# Substitutions in an antibody Fv directed at a COG4315 lipoprotein

The target is a COG4315 family predicted lipoprotein from Rhodobacterales.

Target sequence (residues cited without a prefix): MKTKMMIASALLALTTGVAMATPTIDVNTGIGPVVADEASGKTLYTFRKDRRGKSNCTGSCAASWPPFLVNGTAAANDGSKVIKRADGTLQWATAAGLPLYFWAGDSAAGDTKGDGVGGVWDAARR

Starting Fv (heavy chain H: and light chain L:, each numbered sequentially): VH: EVQLEESGGGLVTPGGSLRLSCAASGYTSDRSDDSWVRQTPEKRLEWVAFIRGGTGAKSYPDTVKGRFTISRDDAKNTLYLQMSSLQSEDTAMYYCTRLDPDGTYYWGRGTTLTVSS VL: QAVVTQESALTTSPGETVTLTCRSSTGALMFRNVVNWVQEKPDHLFTGLIGAFFERLAGVPVRFSGSLIGGKAALTITGAQTEDEAIYFCALQYSYTSVFGGGTKLTVL

Predicted complex (target, then binder):
């Protein structure tokens, strides 16, 4: 069924109540509230050399700053956006469209060791 | 381009206090990270204060912690270093530095602090 | 706290390629480490050359390049010029802190 006028029936019945992702959560840290991966509590970061919708952290950069990848539904209920990486994988981004990453130097939830690294990394803020 | 100009250096007796200023001109960003770096008479560079753009979070090495305070007045586009309990080993040329969001690393021309009896 | 080690002095000639190195006492440097290279010329004139990911900063002559070689940060000047005679510092940039090397005095004869 592909007509808008067919909504009276079981309107994409499997799409009603389709779960949206909740990829992020706010976490209080020693540097204030940060945006973290909801599942792990690990701090997320933005890269100052990125642009809206575009990740410039690839290859060895991405090994150190692993992208926060979409692992399921690409629609989010927390304002997060999705961008497509050069390799075709999907990455979560802030509401402003800035790609989100982990820091390989963080070991636990609440760690913010990536903030200010090189002057080009920021802990993500809401 | 950003230009940084330090001022306020001078001669201080041990135990004294002094405030350095750093005026930024040209294009500037409130998201830049700023620092004070000193060059000792032995020509060694030592970071002595950091302030995070945006959040204002501050950091100091143990050698100056509790004696030095970095601050930034965004309305005046000016960075400050308040120094107290100065000792002879604080004698140095003091530079302000700015690390812009694009990664460019700006340095001022320096201002001299001499701590001597 | 890391100790950052550089050659104390190097000599080169105009037109030659010279490489300065920077190592950390805490272990091999990796691409994820941020190493800034800065040049000090007479009258306390400091200029940033290389920043994150070993990339040349805006406005820096193309003869300067940054790299990672064998766990050391490297600054290479390809086709050195007489005005490149200077002191070169590397700095390891951590979150909120920095550690400077002792500097390399480059003489261009």
């Amino acid at each position: 069924m592909k007509t808008k006028m067919m909504i009276a029936s079981a309107l994409l019945a499997l799409t009603t109540g389709v779960a949206m992702a909740t990829p992020t959560i706010d976490v209080n840290t020693g540097i204030g509230p940060v945006v973290a991966d909801e599942a792990s509590g690990k701090t997320l970061y933005t890269f100052r050399k990125d642009r809206r919708g575009k990740s410039n952290c690839t290859g060895s950069c991405a090994a150190s700053w692993p992208p926060f990848l979409v692992n399921g539904t690409a629609a989010a209920n927390d304002g997060s956006k999705v961008i497509k990486r050069a390799d075709g994988t999907l990455q979560w981004a802030t509401a402003a469209g800035l790609p989100l990453y982990f820091w390989a130097g963080d070991s636990a939830a609440g760690d913010t060791k990536g903030d200010g690294v090189g002057g080009v990394w920021d802990a993500a803020r809401r | 381009e950003v230009q940084l100009e330090e001022s306020g250096g001078g001669l201080v007796t041990p135990g004294g206090s002094l405030r350095l200023s750093c005026a930024a001109s040209g294009y500037t960003s409130d998201r830049s990270d700023d620092s004070w770096v000193r060059q000792t008479p032995e020509k060694r560079l030592e970071w002595v204060a950091f302030i995070r753009g945006g959040t204002g979070a501050k950091s100091y090495p143990d050698t100056v912690k509790g004696r030095f305070t970095i601050s930034r007045d965004d309305a005046k586009n000016t960075l400050y270093l308040q120094m107290s309990s100065l000792q002879s080993e604080d004698t140095a040329m003091y530079y302000c530095t700015r690390l812009d969001p694009d990664g460019t690393y700006y340095w001022g021309r320096g201002t001299t602090l001499t701590v001597s009896s | 706290q890391a100790v950052v080690t550089q050659e104390s002095a190097l000599t080169t000639s105009p037109g030659e390629t010279v490489t300065l190195t920077c190592r950390s006492s805490t272990g091999a440097l990796m691409f994820r480490n941020v190493v800034n290279w800065v040049q000090e010329k007479p009258d306390h004139l400091f200029t940033g050359l290389i920043g994150a990911f070993f990339e040349r900063l805006a406005g820096v002559p193309v003869r300067f390049s940054g790299s990672l070689i064998g766990g050391k940060a490297a600054l290479t000047i390809t086709g050195a010029q007489t005005e490149d005679e200077a002191i070169y510092f590397c700095a390891l940039q951590y979150s909120y802190t920095s550690v400077f090397g002792g500097g390399t005095k480059l003489t261009v004869l």

All structures and outcomes here are computed predictions, not laboratory measurements.

## Step 1. H:D33M

In terms of predicted binding, H:D33M makes the Fv far inferior to the starting design, which remains the reference. H:Asp33, in CDR-H1, forms a salt bridge with target Arg48. Neutral methionine cannot do so, and the variant has no reliably modelled pose. Arg48 probably needs a countercharge, since H:Arg31 and H:Arg52 both lie close to it.

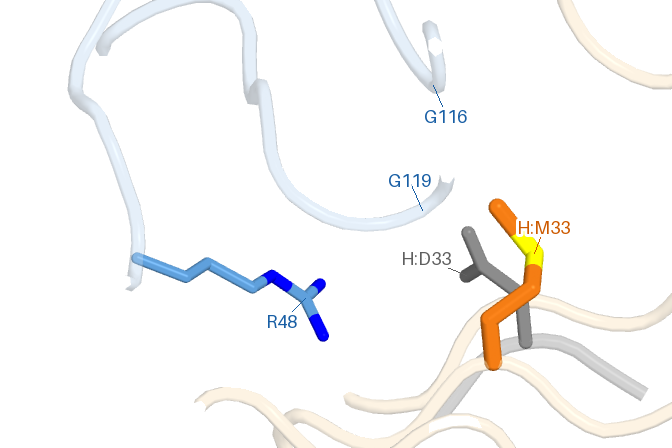
H:D33M beside target Arg48, Gly116 and Gly119, with the old side chain gray, the new one orange and target residues blue. Each close-up shows one of several predicted models, with close polar atoms joined by dashes; the discussion ignores those that don't recur across predictions.

## Step 2. L:R32G + L:F53W

When L:R32G + L:F53W is introduced, the modelled complex is much weaker. In the reference, L:Arg32 (CDR-L1) rests against Ser64 and Trp103, and L:Phe53 (CDR-L2) against Phe47, Cys61 and Trp121. Glycine removes a side chain and tryptophan may crowd its site, but their effects cannot be separated. Neither is kept.

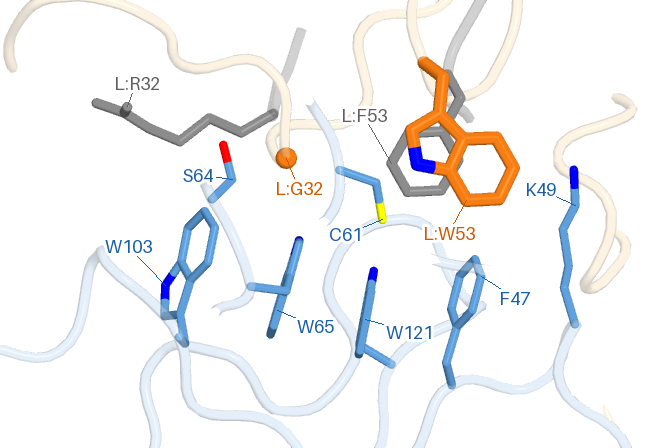
L:R32G + L:F53W among target residues including Phe47, Cys61, Ser64, Trp103 and Trp121.

## Step 3. L:R32F

With L:R32F in place, the Fv is expected to bind far worse. Phenylalanine could in principle stack on Trp103, yet no dependable binding arrangement emerges. The surface around Ser64 and Trp103 may require arginine's flexible reach or polar tip, and arginine stays.

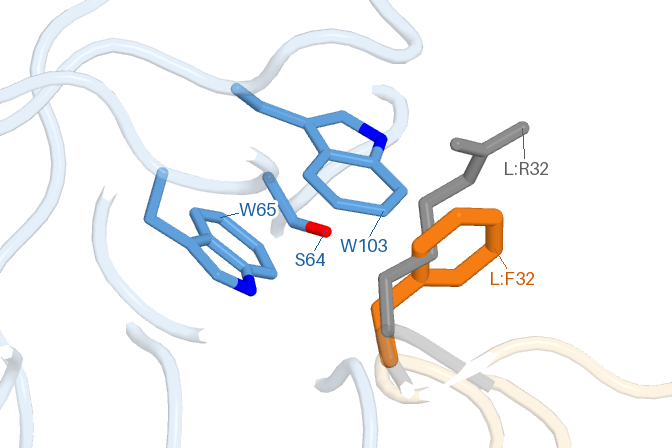
L:R32F near target Ser64, Trp65 and Trp103.

## Step 4. H:D33E + L:A52F

The Fv is modified through H:D33E + L:A52F, and its predicted affinity falls sharply. Glutamate keeps the charge that pairs with Arg48, but its extra methylene may misplace it. L:Ala52, in CDR-L2, has no consistent target contact, though a bulky ring there could disturb the loop. Either might be responsible, and both are discarded.

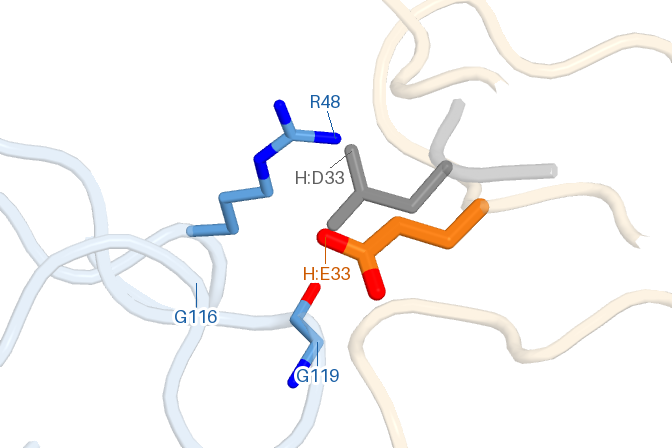
H:D33E with target Arg48, Gly116 and Gly119.

## Step 5. H:S32D

H:S32D makes the Fv inferior to the reference in computed binding and is set aside. H:Ser32, in CDR-H1, only grazes Arg48. An acid near that arginine looks reasonable, but the variant's placement is uncertain and the contacts do not explain the loss.

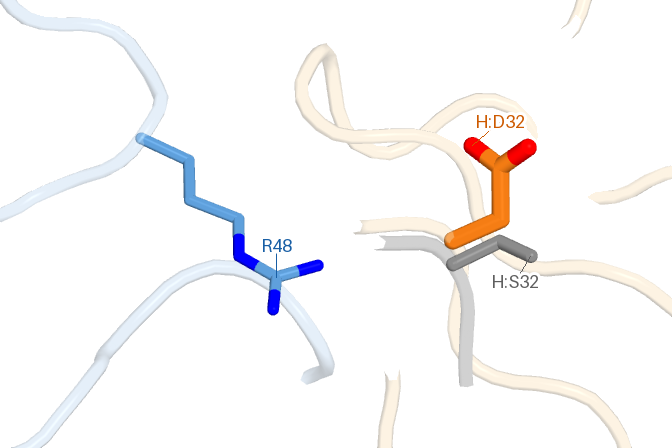
H:S32D beside target Arg48.

## Step 6. H:R52N

When H:R52N is introduced, the predicted complex is far weaker. H:Arg52, in CDR-H2, forms salt bridges with Asp115 and Asp122, lies against Gly116 and hydrogen-bonds to the Trp121 backbone. Short, neutral asparagine presumably cannot span the two acids or offset their charge. Arginine is retained.

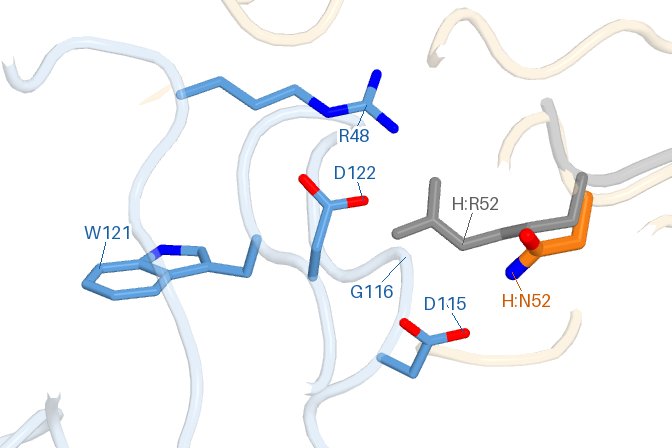
H:R52N laid onto the reference pose, with target Arg48, Asp115, Gly116, Trp121 and Asp122.

## Step 7. H:P101S + L:F31P

With H:P101S + L:F31P in place, the Fv is predicted to bind worse. H:Pro101 (CDR-H3) contacts Arg48 in the reference, and L:Phe31 (CDR-L1) contacts Ser60. Both substitutions reduce nonpolar surface and alter backbone freedom, so lost packing or changed loop shape could be at work. The pair is dropped.

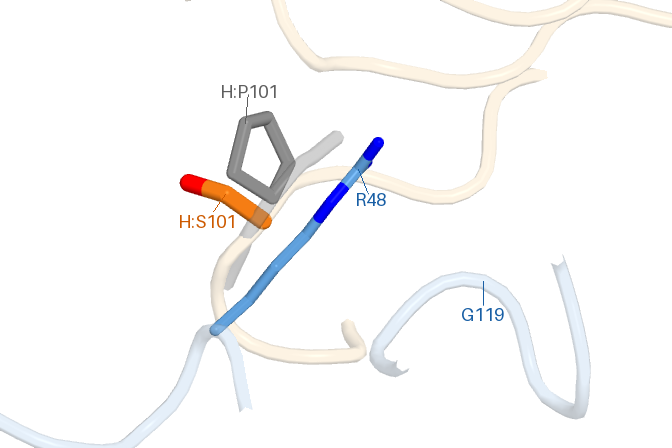
H:P101S near target Arg48 and Gly119.

## Step 8. H:D33R + L:F53M

The Fv receives H:D33R + L:F53M, and its computed affinity drops steeply. Arginine puts a like charge where Arg48 had an acidic partner, while methionine replaces the ring against Phe47, Cys61 and Trp121. Repulsion is a plausible cause, but this step isolates neither substitution. The reference stands.

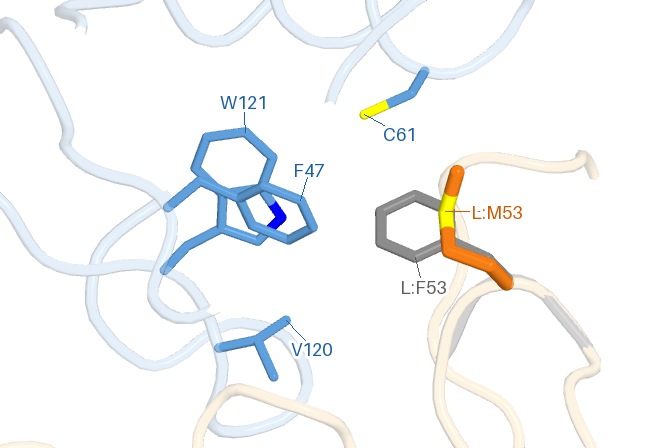
L:F53M laid onto the reference pose, with target Phe47, Cys61, Val120 and Trp121.

## Step 9. L:Y96G

In modelled binding, L:Y96G leaves the Fv far behind the reference. L:Tyr96, in CDR-L3, lies against Ile31 and Asp115 and hydrogen-bonds to the latter. Glycine offers neither ring nor hydroxyl and may also loosen the loop. Tyrosine stays.

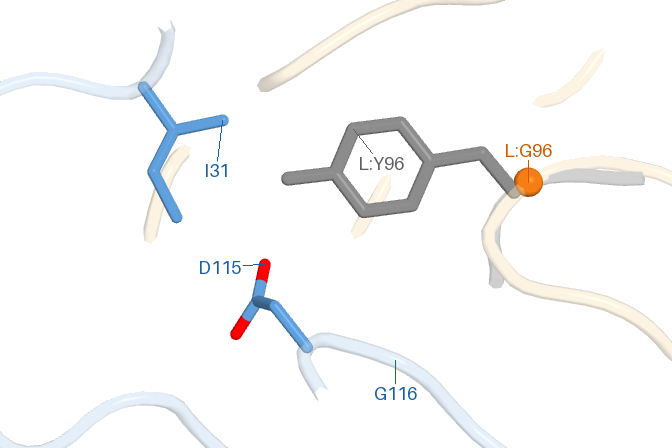
L:Y96G laid onto the reference pose, with target Ile31, Asp115 and Gly116.

## Step 10. H:D33M + H:P101D

When H:D33M + H:P101D is introduced, the predicted complex is tighter, and this design becomes the reference. H:Asp101 takes over the salt bridge to Arg48, while H:Met33 settles against Gly116. Elsewhere, L:Gln93 gains a hydrogen bond to the Gly118 backbone, and H:Arg52 loses its packing with Gly116.

H:D33M alone fares very poorly in step 1, so H:P101D makes the difference when methionine is present. Supplying the acid from CDR-H3 apparently frees H:33 for a nonpolar role.

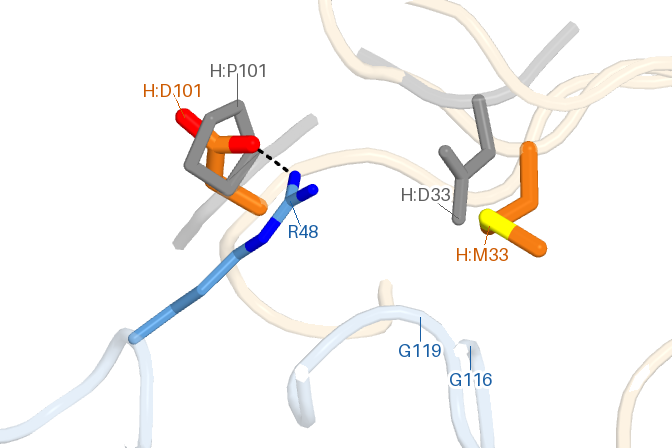
H:D33M + H:P101D with target Arg48, Gly116 and Gly119.

## Step 11. H:D102I + L:Q93T

With H:D102I + L:Q93T in place, the Fv is expected to bind much worse than the new reference. H:Asp102 (CDR-H3) only brushes Lys49 and Val120, though its charge may suit the lysine. Threonine is probably too short to keep the hydrogen bond from L:Gln93 (CDR-L3) to Gly118. The individual costs are unknown, and neither is kept.

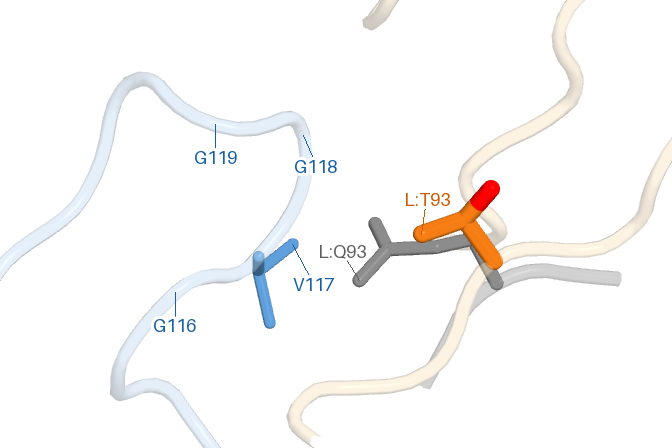
L:Q93T beside target Gly116, Val117, Gly118 and Gly119.

## Step 12. L:R32F

The current reference is modified through L:R32F, and its predicted affinity falls greatly. Here L:Arg32 leans on Trp103, and the variant again cannot be placed reliably. Agreement with step 3 suggests that an aromatic ring cannot supply what arginine does, and the substitution is rejected.

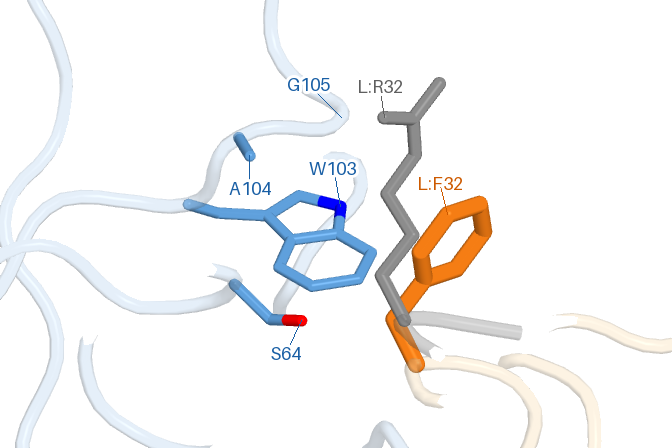
L:R32F near target Ser64, Trp103, Ala104 and Gly105.

## Step 13. H:R31T + L:R32F

In terms of computed binding, H:R31T + L:R32F makes the Fv far inferior and is discarded. H:Arg31, in CDR-H1, makes a salt bridge with Asp122 and a backbone hydrogen bond to Arg48. Threonine would remove a like charge near Arg48 but forfeit the salt bridge. Because L:R32F is very damaging alone, the step shows only that H:R31T does not rescue it.

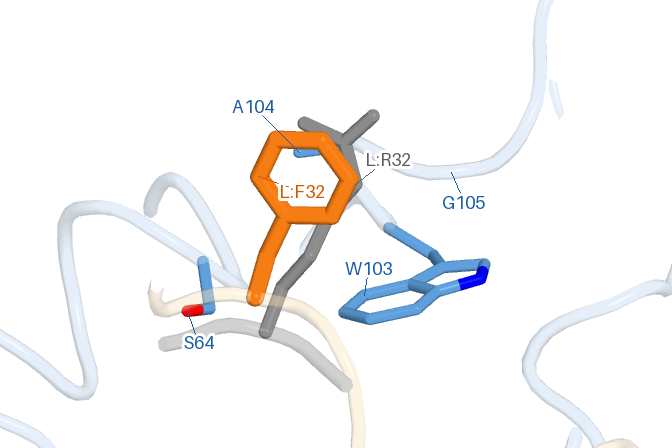
The L:R32F substitution of this pair, with target Ser64, Trp103, Ala104 and Gly105.

## Step 14. H:R52N + L:E55D

When H:R52N + L:E55D is introduced, the modelled complex is much weaker. Losing the salt bridges from H:Arg52 to Asp115 and Asp122 could suffice, as step 6 suggests. L:Glu55 (CDR-L2), initially paired with Lys49, now meets it only marginally, and the effect of shortening it is unresolved. The reference is unchanged.

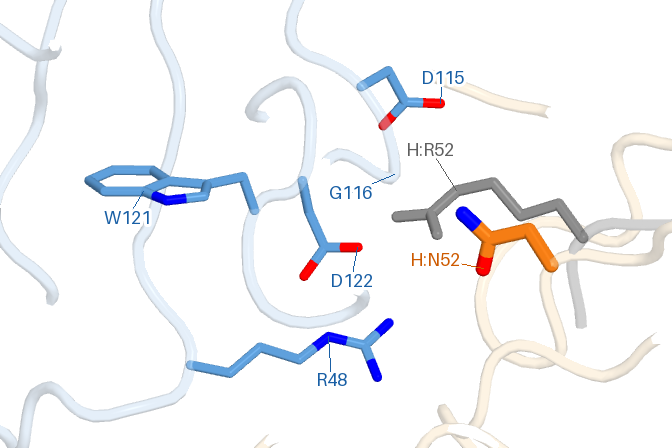
H:R52N with target Arg48, Asp115, Gly116, Trp121 and Asp122.

## Step 15. H:L99V + L:F53M

With H:L99V + L:F53M in place, the Fv is predicted to bind better, and both are carried forward. H:Val99, in CDR-H3, keeps leucine's contact with Gly119, and L:Met53 keeps phenylalanine's contacts with Phe47, Cys61, Trp65 and Trp121.

The differences lie elsewhere. H:Met33 gains packing against Arg48 and Gly119, and L:Phe31 against Ala63. Packing is lost between H:Asp101 and Arg48, L:Arg32 and Trp103, and L:Val34 and Gly118. Smaller or more pliable nonpolar side chains may let the interface settle differently, although neither substitution can be credited alone.

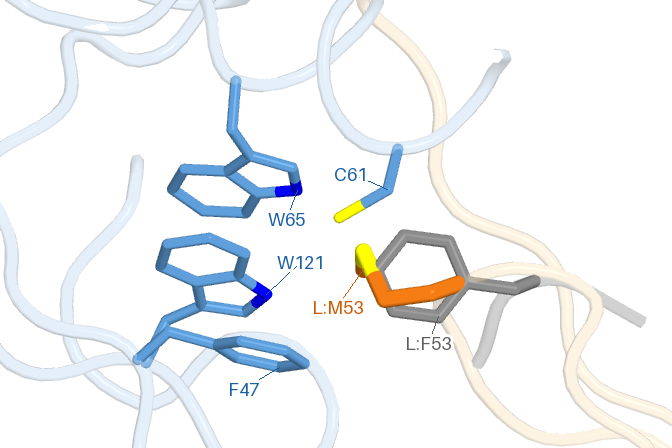
L:F53M among target Phe47, Cys61, Trp65 and Trp121.

## Step 16. H:M33I + L:F54Y

The Fv acquires H:M33I + L:F54Y, and its computed affinity falls sharply. H:Met33 lies across Arg48, Gly116 and Gly119, a surface that shorter, branched isoleucine may follow poorly. L:Phe54 (CDR-L2) makes only glancing contact with Ser60, but harm from an added hydroxyl cannot be excluded. Both are dropped.

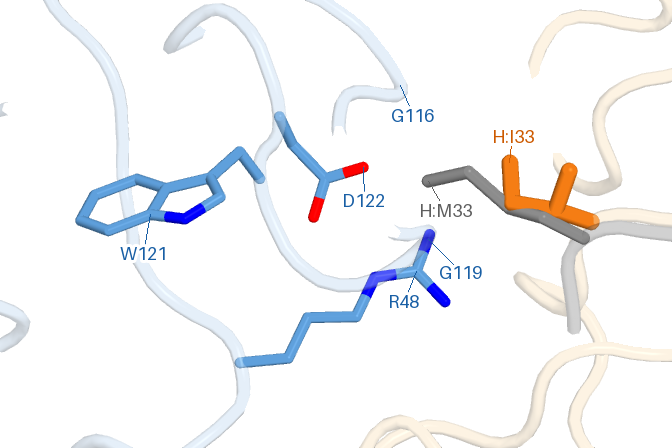
H:M33I with target Arg48, Gly116, Gly119, Trp121 and Asp122.

## Step 17. H:S32D

In terms of predicted binding, H:S32D makes the Fv superior to the reference and is kept. Aspartate, like serine before it, scarcely meets Arg48. H:Asp101 regains packing against Arg48 and L:Phe31 adds Ser64, while H:Met33 loses Arg48 and L:Tyr96 loses Gly116.

The same substitution is unfavorable in step 5, so its value depends on the intervening changes. Extra negative charge may suit the rearranged surroundings of Arg48, but no new direct contact explains the gain.

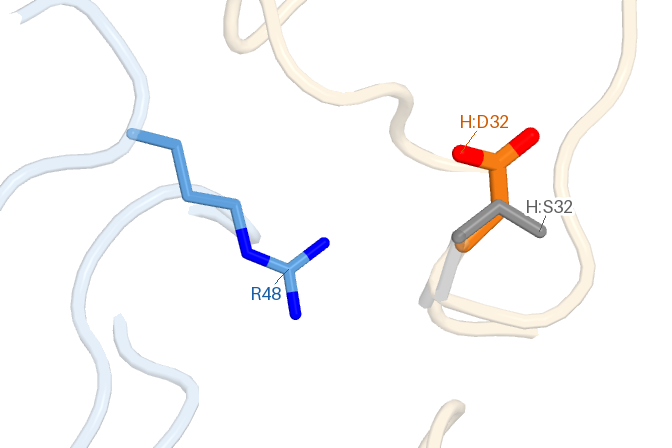
H:S32D next to target Arg48.

## The final design

The best design carries H:S32D + H:D33M + H:L99V + H:P101D + L:F53M. Its interface is modelled with confidence, and it is predicted to bind far better than the starting Fv.

Final sequence: VH: EVQLEESGGGLVTPGGSLRLSCAASGYTSDRDMDSWVRQTPEKRLEWVAFIRGGTGAKSYPDTVKGRFTISRDDAKNTLYLQMSSLQSEDTAMYYCTRVDDDGTYYWGRGTTLTVSS VL: QAVVTQESALTTSPGETVTLTCRSSTGALMFRNVVNWVQEKPDHLFTGLIGAMFERLAGVPVRFSGSLIGGKAALTITGAQTEDEAIYFCALQYSYTSVFGGGTKLTVL

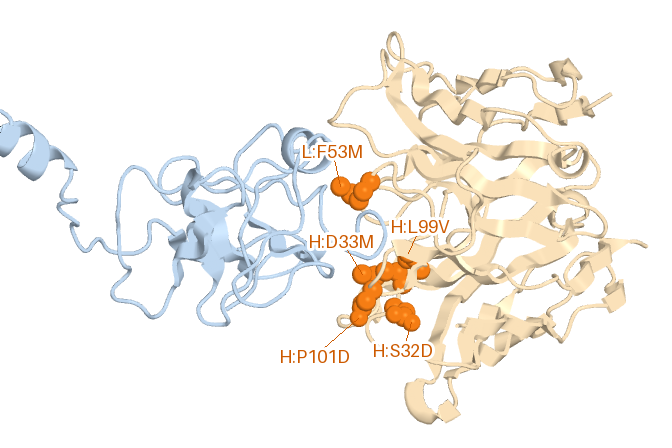
The whole final complex, with the target pale blue, the Fv pale orange and side chains that differ from the start as orange spheres.

## What the target wants from a binder

The predictions favor complementary charges. Target Arg48 calls for an acid, supplied in the best design by H:Asp101. The target's acids call for arginines, with H:Arg52 bridging Asp115 and Asp122, and H:Arg31 also pairing with Asp122.

Around these charges, the favored side chains are nonpolar and moderate in size: H:Met33 and H:Val99 over the Gly116–Gly119 loop, L:Val34 against Trp103 and Val117, and L:Met53 against Cys61, Trp65 and Trp121. Aromatic L:Phe31 covers helical Ser60, Ala63 and Ser64, while L:Arg32 ends up against Ala104. L:Tyr96 hydrogen-bonds to Asp115, and L:Ser95 to its backbone.

The predictions disfavor leaving Arg48 without an acidic partner, shortening H:Arg52 to asparagine, removing the L:Tyr96 side chain and placing phenylalanine at L:32. They also favor judging substitutions in context, since H:D33M and H:S32D each set the starting Fv back, yet both belong to the best design.